Client: My target is a RidA family protein from Caulobacter. Where does my 63-residue minibinder sit on it?

Target: MSIQRIGAATTGTGGNALPFCQATIANGFVFVSGQVPMDENGVLVDGGVVPQTHKVIENIVGILAKAGCTLKDVVKANVWLDDARDFHAFNRVYNSYFGDALPARACVQSPMMVDCKVEIEVIALVPQA

Starting design: SRELYEEALRIIEEYTPGDPQLEKTLRIYVKAFEEYVAEFGDDRPTLESIVEVMKAEAESYLQ

Consultant: Its second and third helices lie against a target helix carrying Glu58, Val61, Ala65 and Lys66, and reach the target's Ile6 on a strand and Thr70 on a loop. All structures and outcomes here are computed, not measured.

Client: Would the binder mutant Phe40Asn be preferred over the starting design?

Consultant: No, the start is predicted to bind better. Phe40, on the second helix, rests against target Ile6, whereas the smaller, polar asparagine finds no steady partner. Binder Glu39 also loses its contact with Ile6, and small gains elsewhere apparently don't compensate.

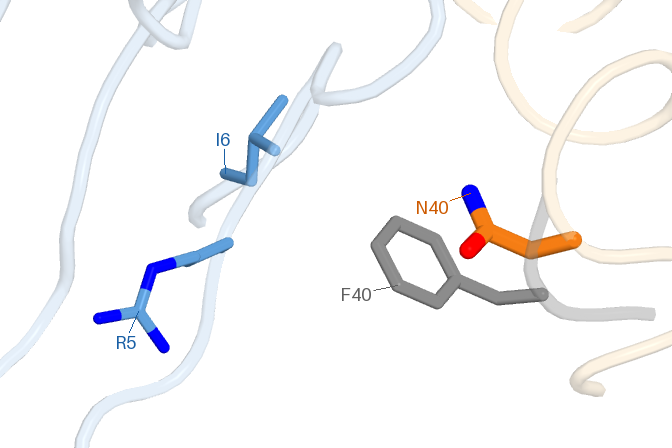
Phe40Asn beside target Arg5 and Ile6, with the old side chain gray, the new one orange and target residues blue. Here and below, any dashes link polar atoms that lie close in one sampled model; some don't hold up in repeat predictions, and the text doesn't count them.

Client: Does Tyr36Trp make the binder less effective?

Consultant: Yes, far less, by prediction. Tyr36, also on the second helix, lies against target Lys66. With tryptophan, no reliable bound arrangement emerges, perhaps because the larger ring doesn't fit.

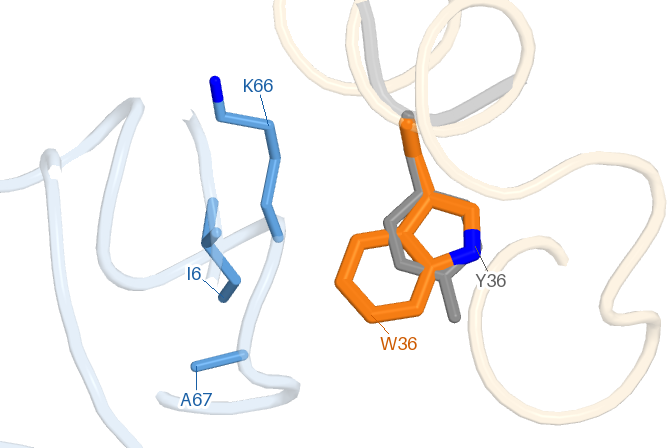
Tyr36Trp laid onto the earlier pose, near target Ile6, Lys66 and Ala67.

Client: I only have budget for mutants that improve binding. Does Ile28Asn qualify?

Consultant: It doesn't; predicted binding drops sharply. Ile28, on the second helix, covers target Glu58 and Val61. Asparagine leaves the binder's placement uncertain, probably because an amide makes a poor neighbor for nonpolar valine.

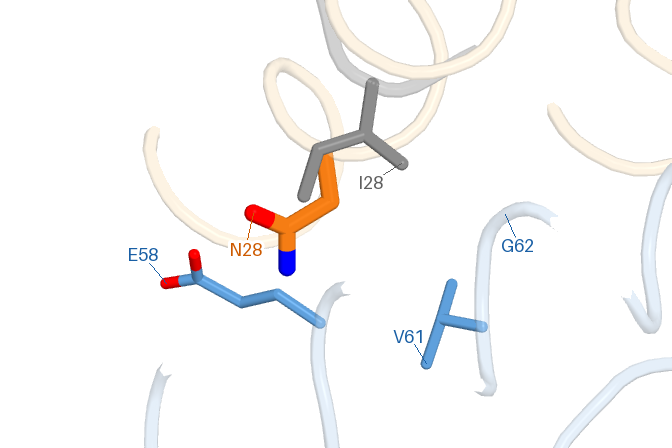
Ile28Asn with target Glu58, Val61 and Gly62.

Client: With Phe40Tyr, would the binder hold on more firmly?

Consultant: No, much less firmly in the prediction. Tyrosine hydrogen-bonds to the backbone of target Arg5 and Gly7, but both this position and binder Glu39 lose their packing against target Ile6. That packing seems worth more than the new bonds.

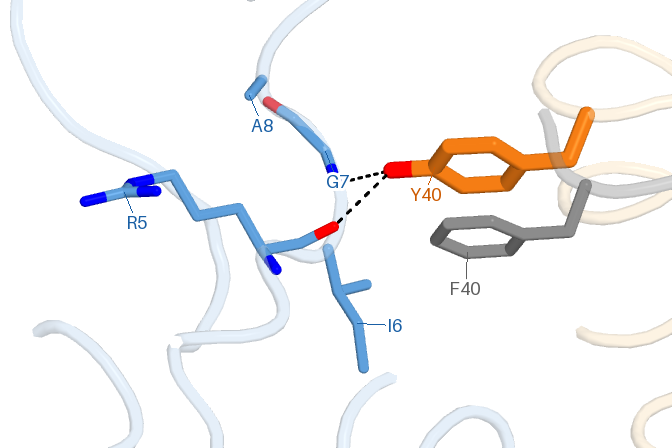
Phe40Tyr with target Arg5, Ile6, Gly7 and Ala8.

Client: Would Tyr36Lys be preferred over the running best?

Consultant: No, the running best is predicted to bind far better. The ring against target Lys66 is gone, and no convincing complex forms. Setting one positive charge beside another may add repulsion.

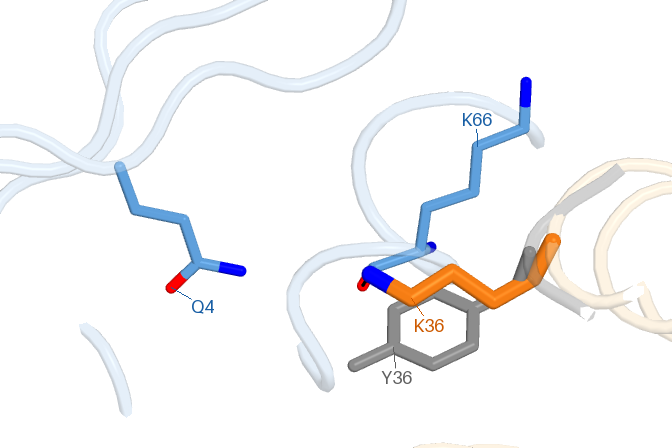
Tyr36Lys with target Gln4 and Lys66.

Client: Does Glu39His render the binder less effective?

Consultant: Yes, computed binding is far weaker. Glu39, on the second helix, touches target Ile6 and hydrogen-bonds to the backbone of Gly7. The mutant has no dependable placement, and histidine's ring may be unable to reproduce that geometry.

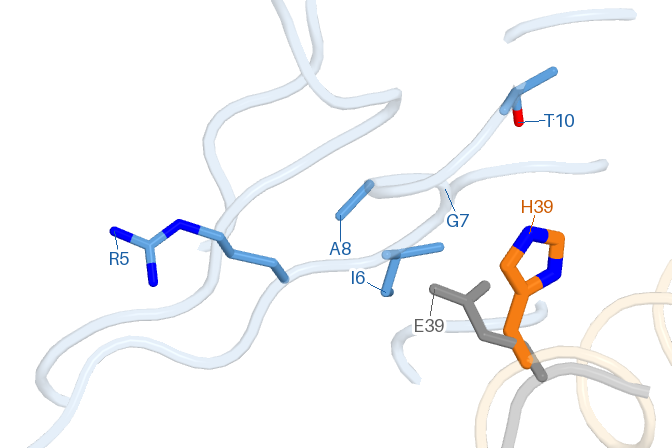
Glu39His laid onto the earlier pose, near target Ile6 and Gly7.

Client: Does Glu39Val earn a place in my budget?

Consultant: It doesn't; expected binding falls steeply, and the docking becomes uncertain. Valine's short side chain cannot hydrogen-bond to target Gly7 as glutamate does, and it also suits helices less well.

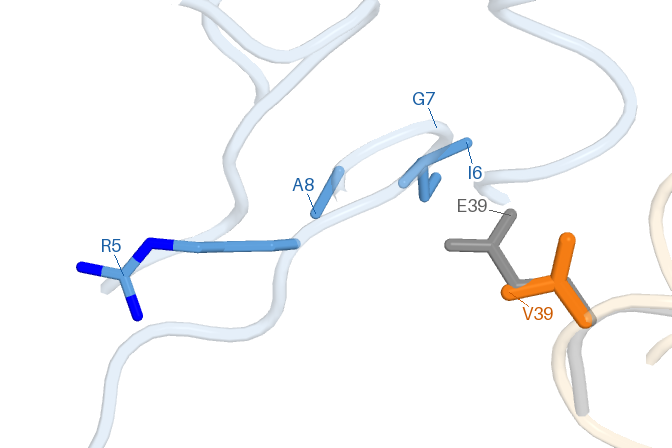
Glu39Val laid onto the earlier pose, near target Ile6 and Gly7.

Client: Would Phe40Ile give a firmer hold?

Consultant: No, a much looser one is predicted, with no trustworthy bound structure. Isoleucine is hydrophobic too, so the contact with target Ile6 probably depends on phenylalanine's shape and reach.

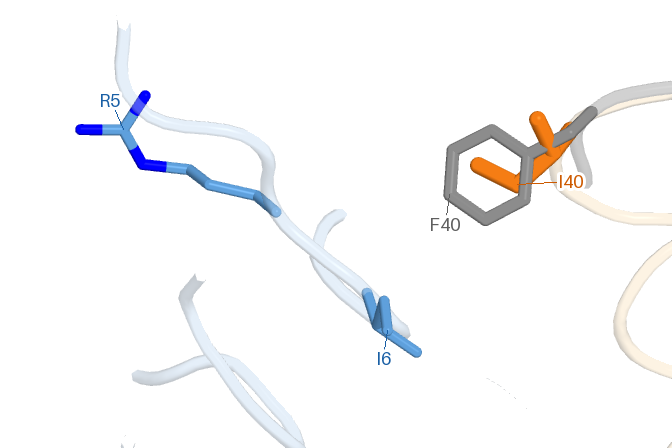
Phe40Ile laid onto the earlier pose, near target Arg5 and Ile6.

Client: Should I prefer Ile28Arg to the running best?

Consultant: No, the running best binds far better as modelled. Arginine could in principle pair with target Glu58, yet no clear binding mode appears. As with asparagine, losing nonpolar contact with target Val61 is a plausible cause.

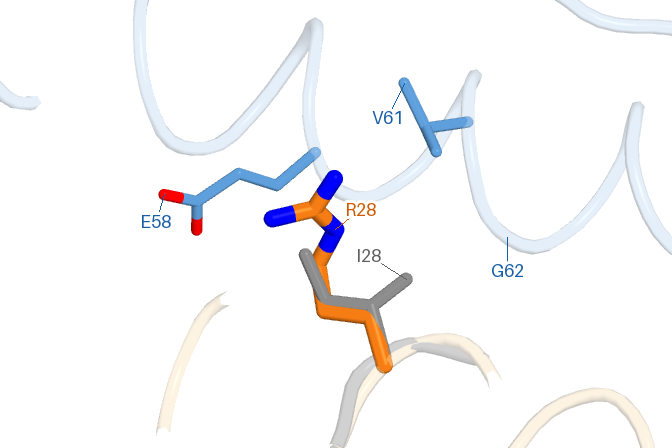
Ile28Arg laid onto the earlier pose, near target Glu58, Val61 and Gly62.

Client: Does the Glu35Trp swap make the binder less effective?

Consultant: Yes, predicted binding is much poorer. Glu35, on the second helix, forms a salt bridge with target Lys66. Tryptophan replaces that charge with bulk, and either change could explain why the binder finds no settled position.

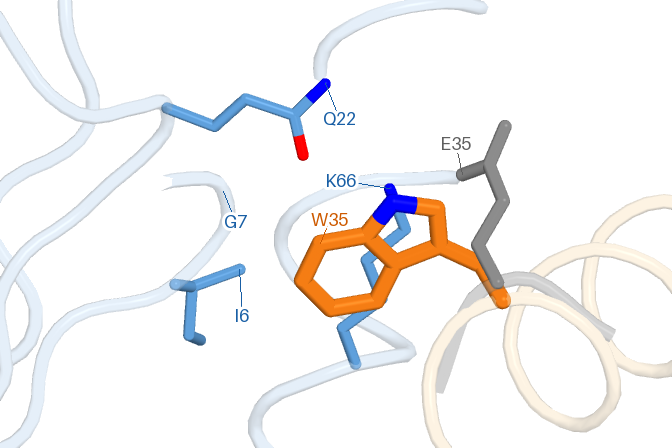
Glu35Trp with target Ile6, Gly7, Gln22 and Lys66.

Client: Does Glu39Arg qualify for funding?

Consultant: It doesn't; computed binding goes far down, leaving no credible complex. Glutamate can accept a hydrogen bond from the target's Gly7 backbone, whereas arginine's side chain is a longer, positively charged donor, probably mismatched here.

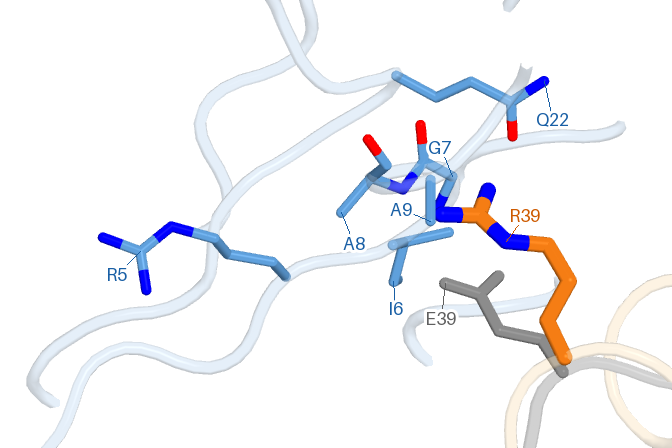
Glu39Arg laid onto the earlier pose, near target Ile6, Gly7 and Gln22.

Client: Would the binder grip more firmly with Glu39Leu?

Consultant: No, far less firmly by prediction, and its placement is unresolved. Leucine suits helices and could in principle cover target Ile6, so the missing bond to target Gly7 looks like the common thread at this position.

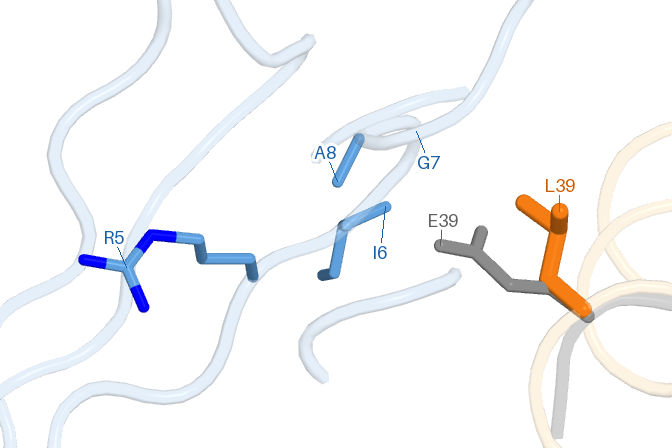
Glu39Leu laid onto the earlier pose, near target Ile6 and Gly7.

Client: Would Thr46Arg be preferred over the running best?

Consultant: Yes, it is predicted to bind better, and it becomes the running best. Thr46, on the third helix, only grazes target Lys66. Arginine hydrogen-bonds to target Gln4 and the Lys66 backbone, and lies against Ala67. Its length and donor groups probably bridge a gap that threonine cannot.

Binder Tyr36 also gains a hydrogen bond to target Gln4, and binder Phe40 packs against that same glutamine. Binder Ile50 shifts from target Ala65 to Lys66.

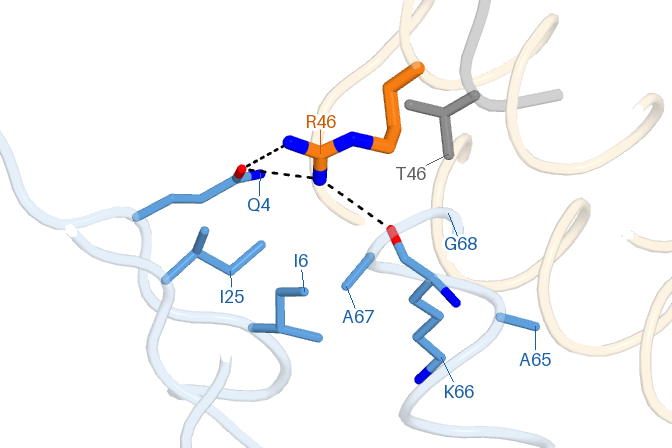
Thr46Arg with target Gln4, Lys66 and Ala67.

Client: Does adding Ile50Glu make that binder less effective?

Consultant: Yes, far less in the prediction. Ile50, on the third helix, leans on target Lys66. Glutamate might seem a natural partner for lysine, but no reliable complex results, suggesting that this spot needs nonpolar packing.

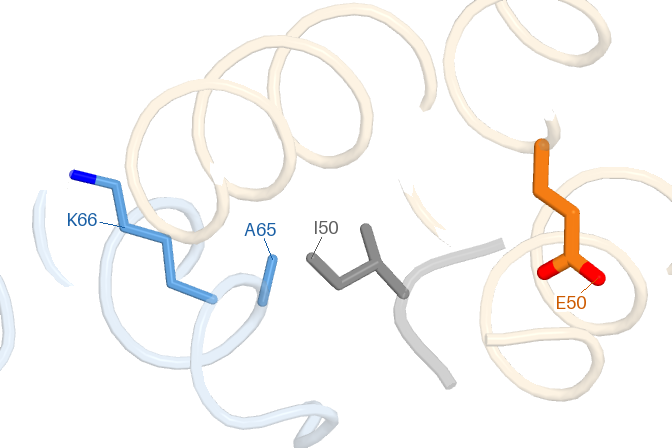
Ile50Glu laid onto the earlier pose, near target Ala65 and Lys66.

Client: Is Tyr36Gly worth my budget?

Consultant: It isn't; modelled binding drops heavily. Glycine loses the hydrogen bond to target Gln4 and scarcely reaches Lys66. Elsewhere on the binder, Glu35 stops packing against target Lys66, Arg46 loses its bond to that residue's backbone, and Phe40 leaves target Gln4. Binder Ile50 regains target Ala65, but the losses suggest that tyrosine supports its neighbors. Glycine may also loosen the helix.

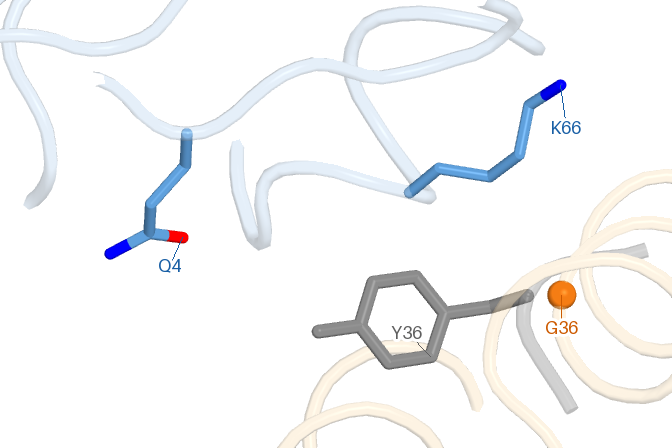
Tyr36Gly with target Gln4 and Lys66.

Client: With Thr25Tyr, would the binder hold on more firmly?

Consultant: Yes, a firmer hold is predicted, so it joins Thr46Arg in the running best. Thr25, on the second helix, has no lasting target contact. Tyrosine reaches target Val61 and Tyr97, plausibly extending the hydrophobic patch. Farther away, binder Glu57 meets target Thr70 and binder Ser60 hydrogen-bonds to target Lys72, which may contribute.

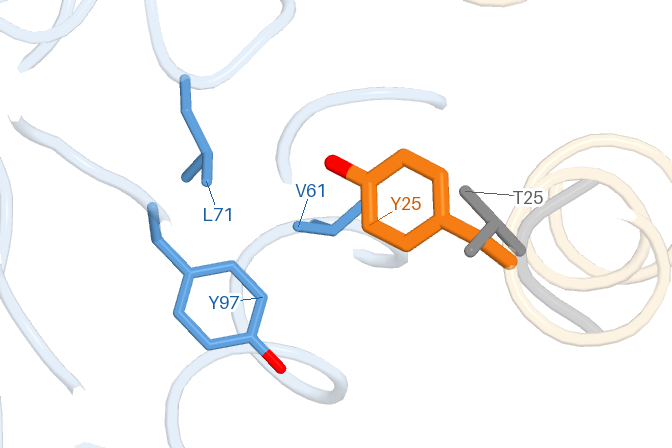
Thr25Tyr with target Val61, Leu71 and Tyr97.

Client: Would Val53Asn be preferred over that running best?

Consultant: Yes, it is expected to bind better, and the swap is kept. Val53, on the third helix, rests against the target loop at Gly68 and Thr70. Asparagine keeps the Thr70 contact and hydrogen-bonds to the Gly68 backbone, so a small amide seems to suit this loop.

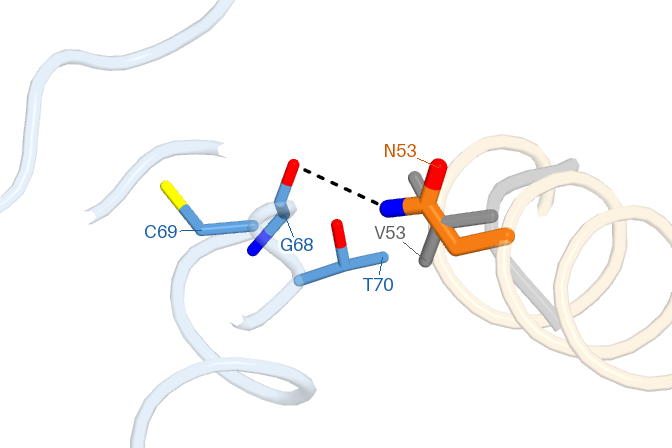
Val53Asn with target Gly68, Cys69 and Thr70.

Client: Which design comes out best overall?

Consultant: The one combining Thr25Tyr, Thr46Arg and Val53Asn. It is predicted to bind far better than the start, with a confidently modelled interface.

Its sequence: SRELYEEALRIIEEYTPGDPQLEKYLRIYVKAFEEYVAEFGDDRPRLESIVENMKAEAESYLQ

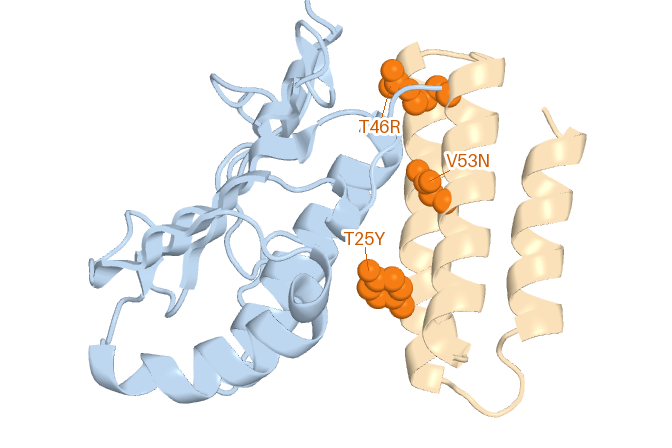
The whole final complex, with the target pale blue, the binder pale orange and the side chains changed from the start as orange spheres.

Client: So what does this target want from a binder?

Consultant: The predictions favor nonpolar packing along the target helix: binder Tyr25, Ile28 and Tyr29 around target Val61, and binder Ile50 by target Ala65. Target Lys66 is best served by an acid at binder position 35 and tyrosine at 36. The best design also has salt bridges from binder Lys24 and Lys31 to target Glu58 and Glu40 respectively, though no mutant tests them.

At target Ile6 and Gly7, the predictions favor phenylalanine at binder position 40 and glutamate at 39. They also reward polar side chains that reach the target's backbone: a long donor at 46, which also bonds to target Gln4, and a small amide at 53.

They disfavor polar or charged swaps at binder position 28, an acid at 50, tryptophan at 35, and every replacement tried at 36, 39 and 40. Even exchanging one aromatic ring for another at 36 or 40 is predicted to cost heavily, so match the shape as well as the chemistry.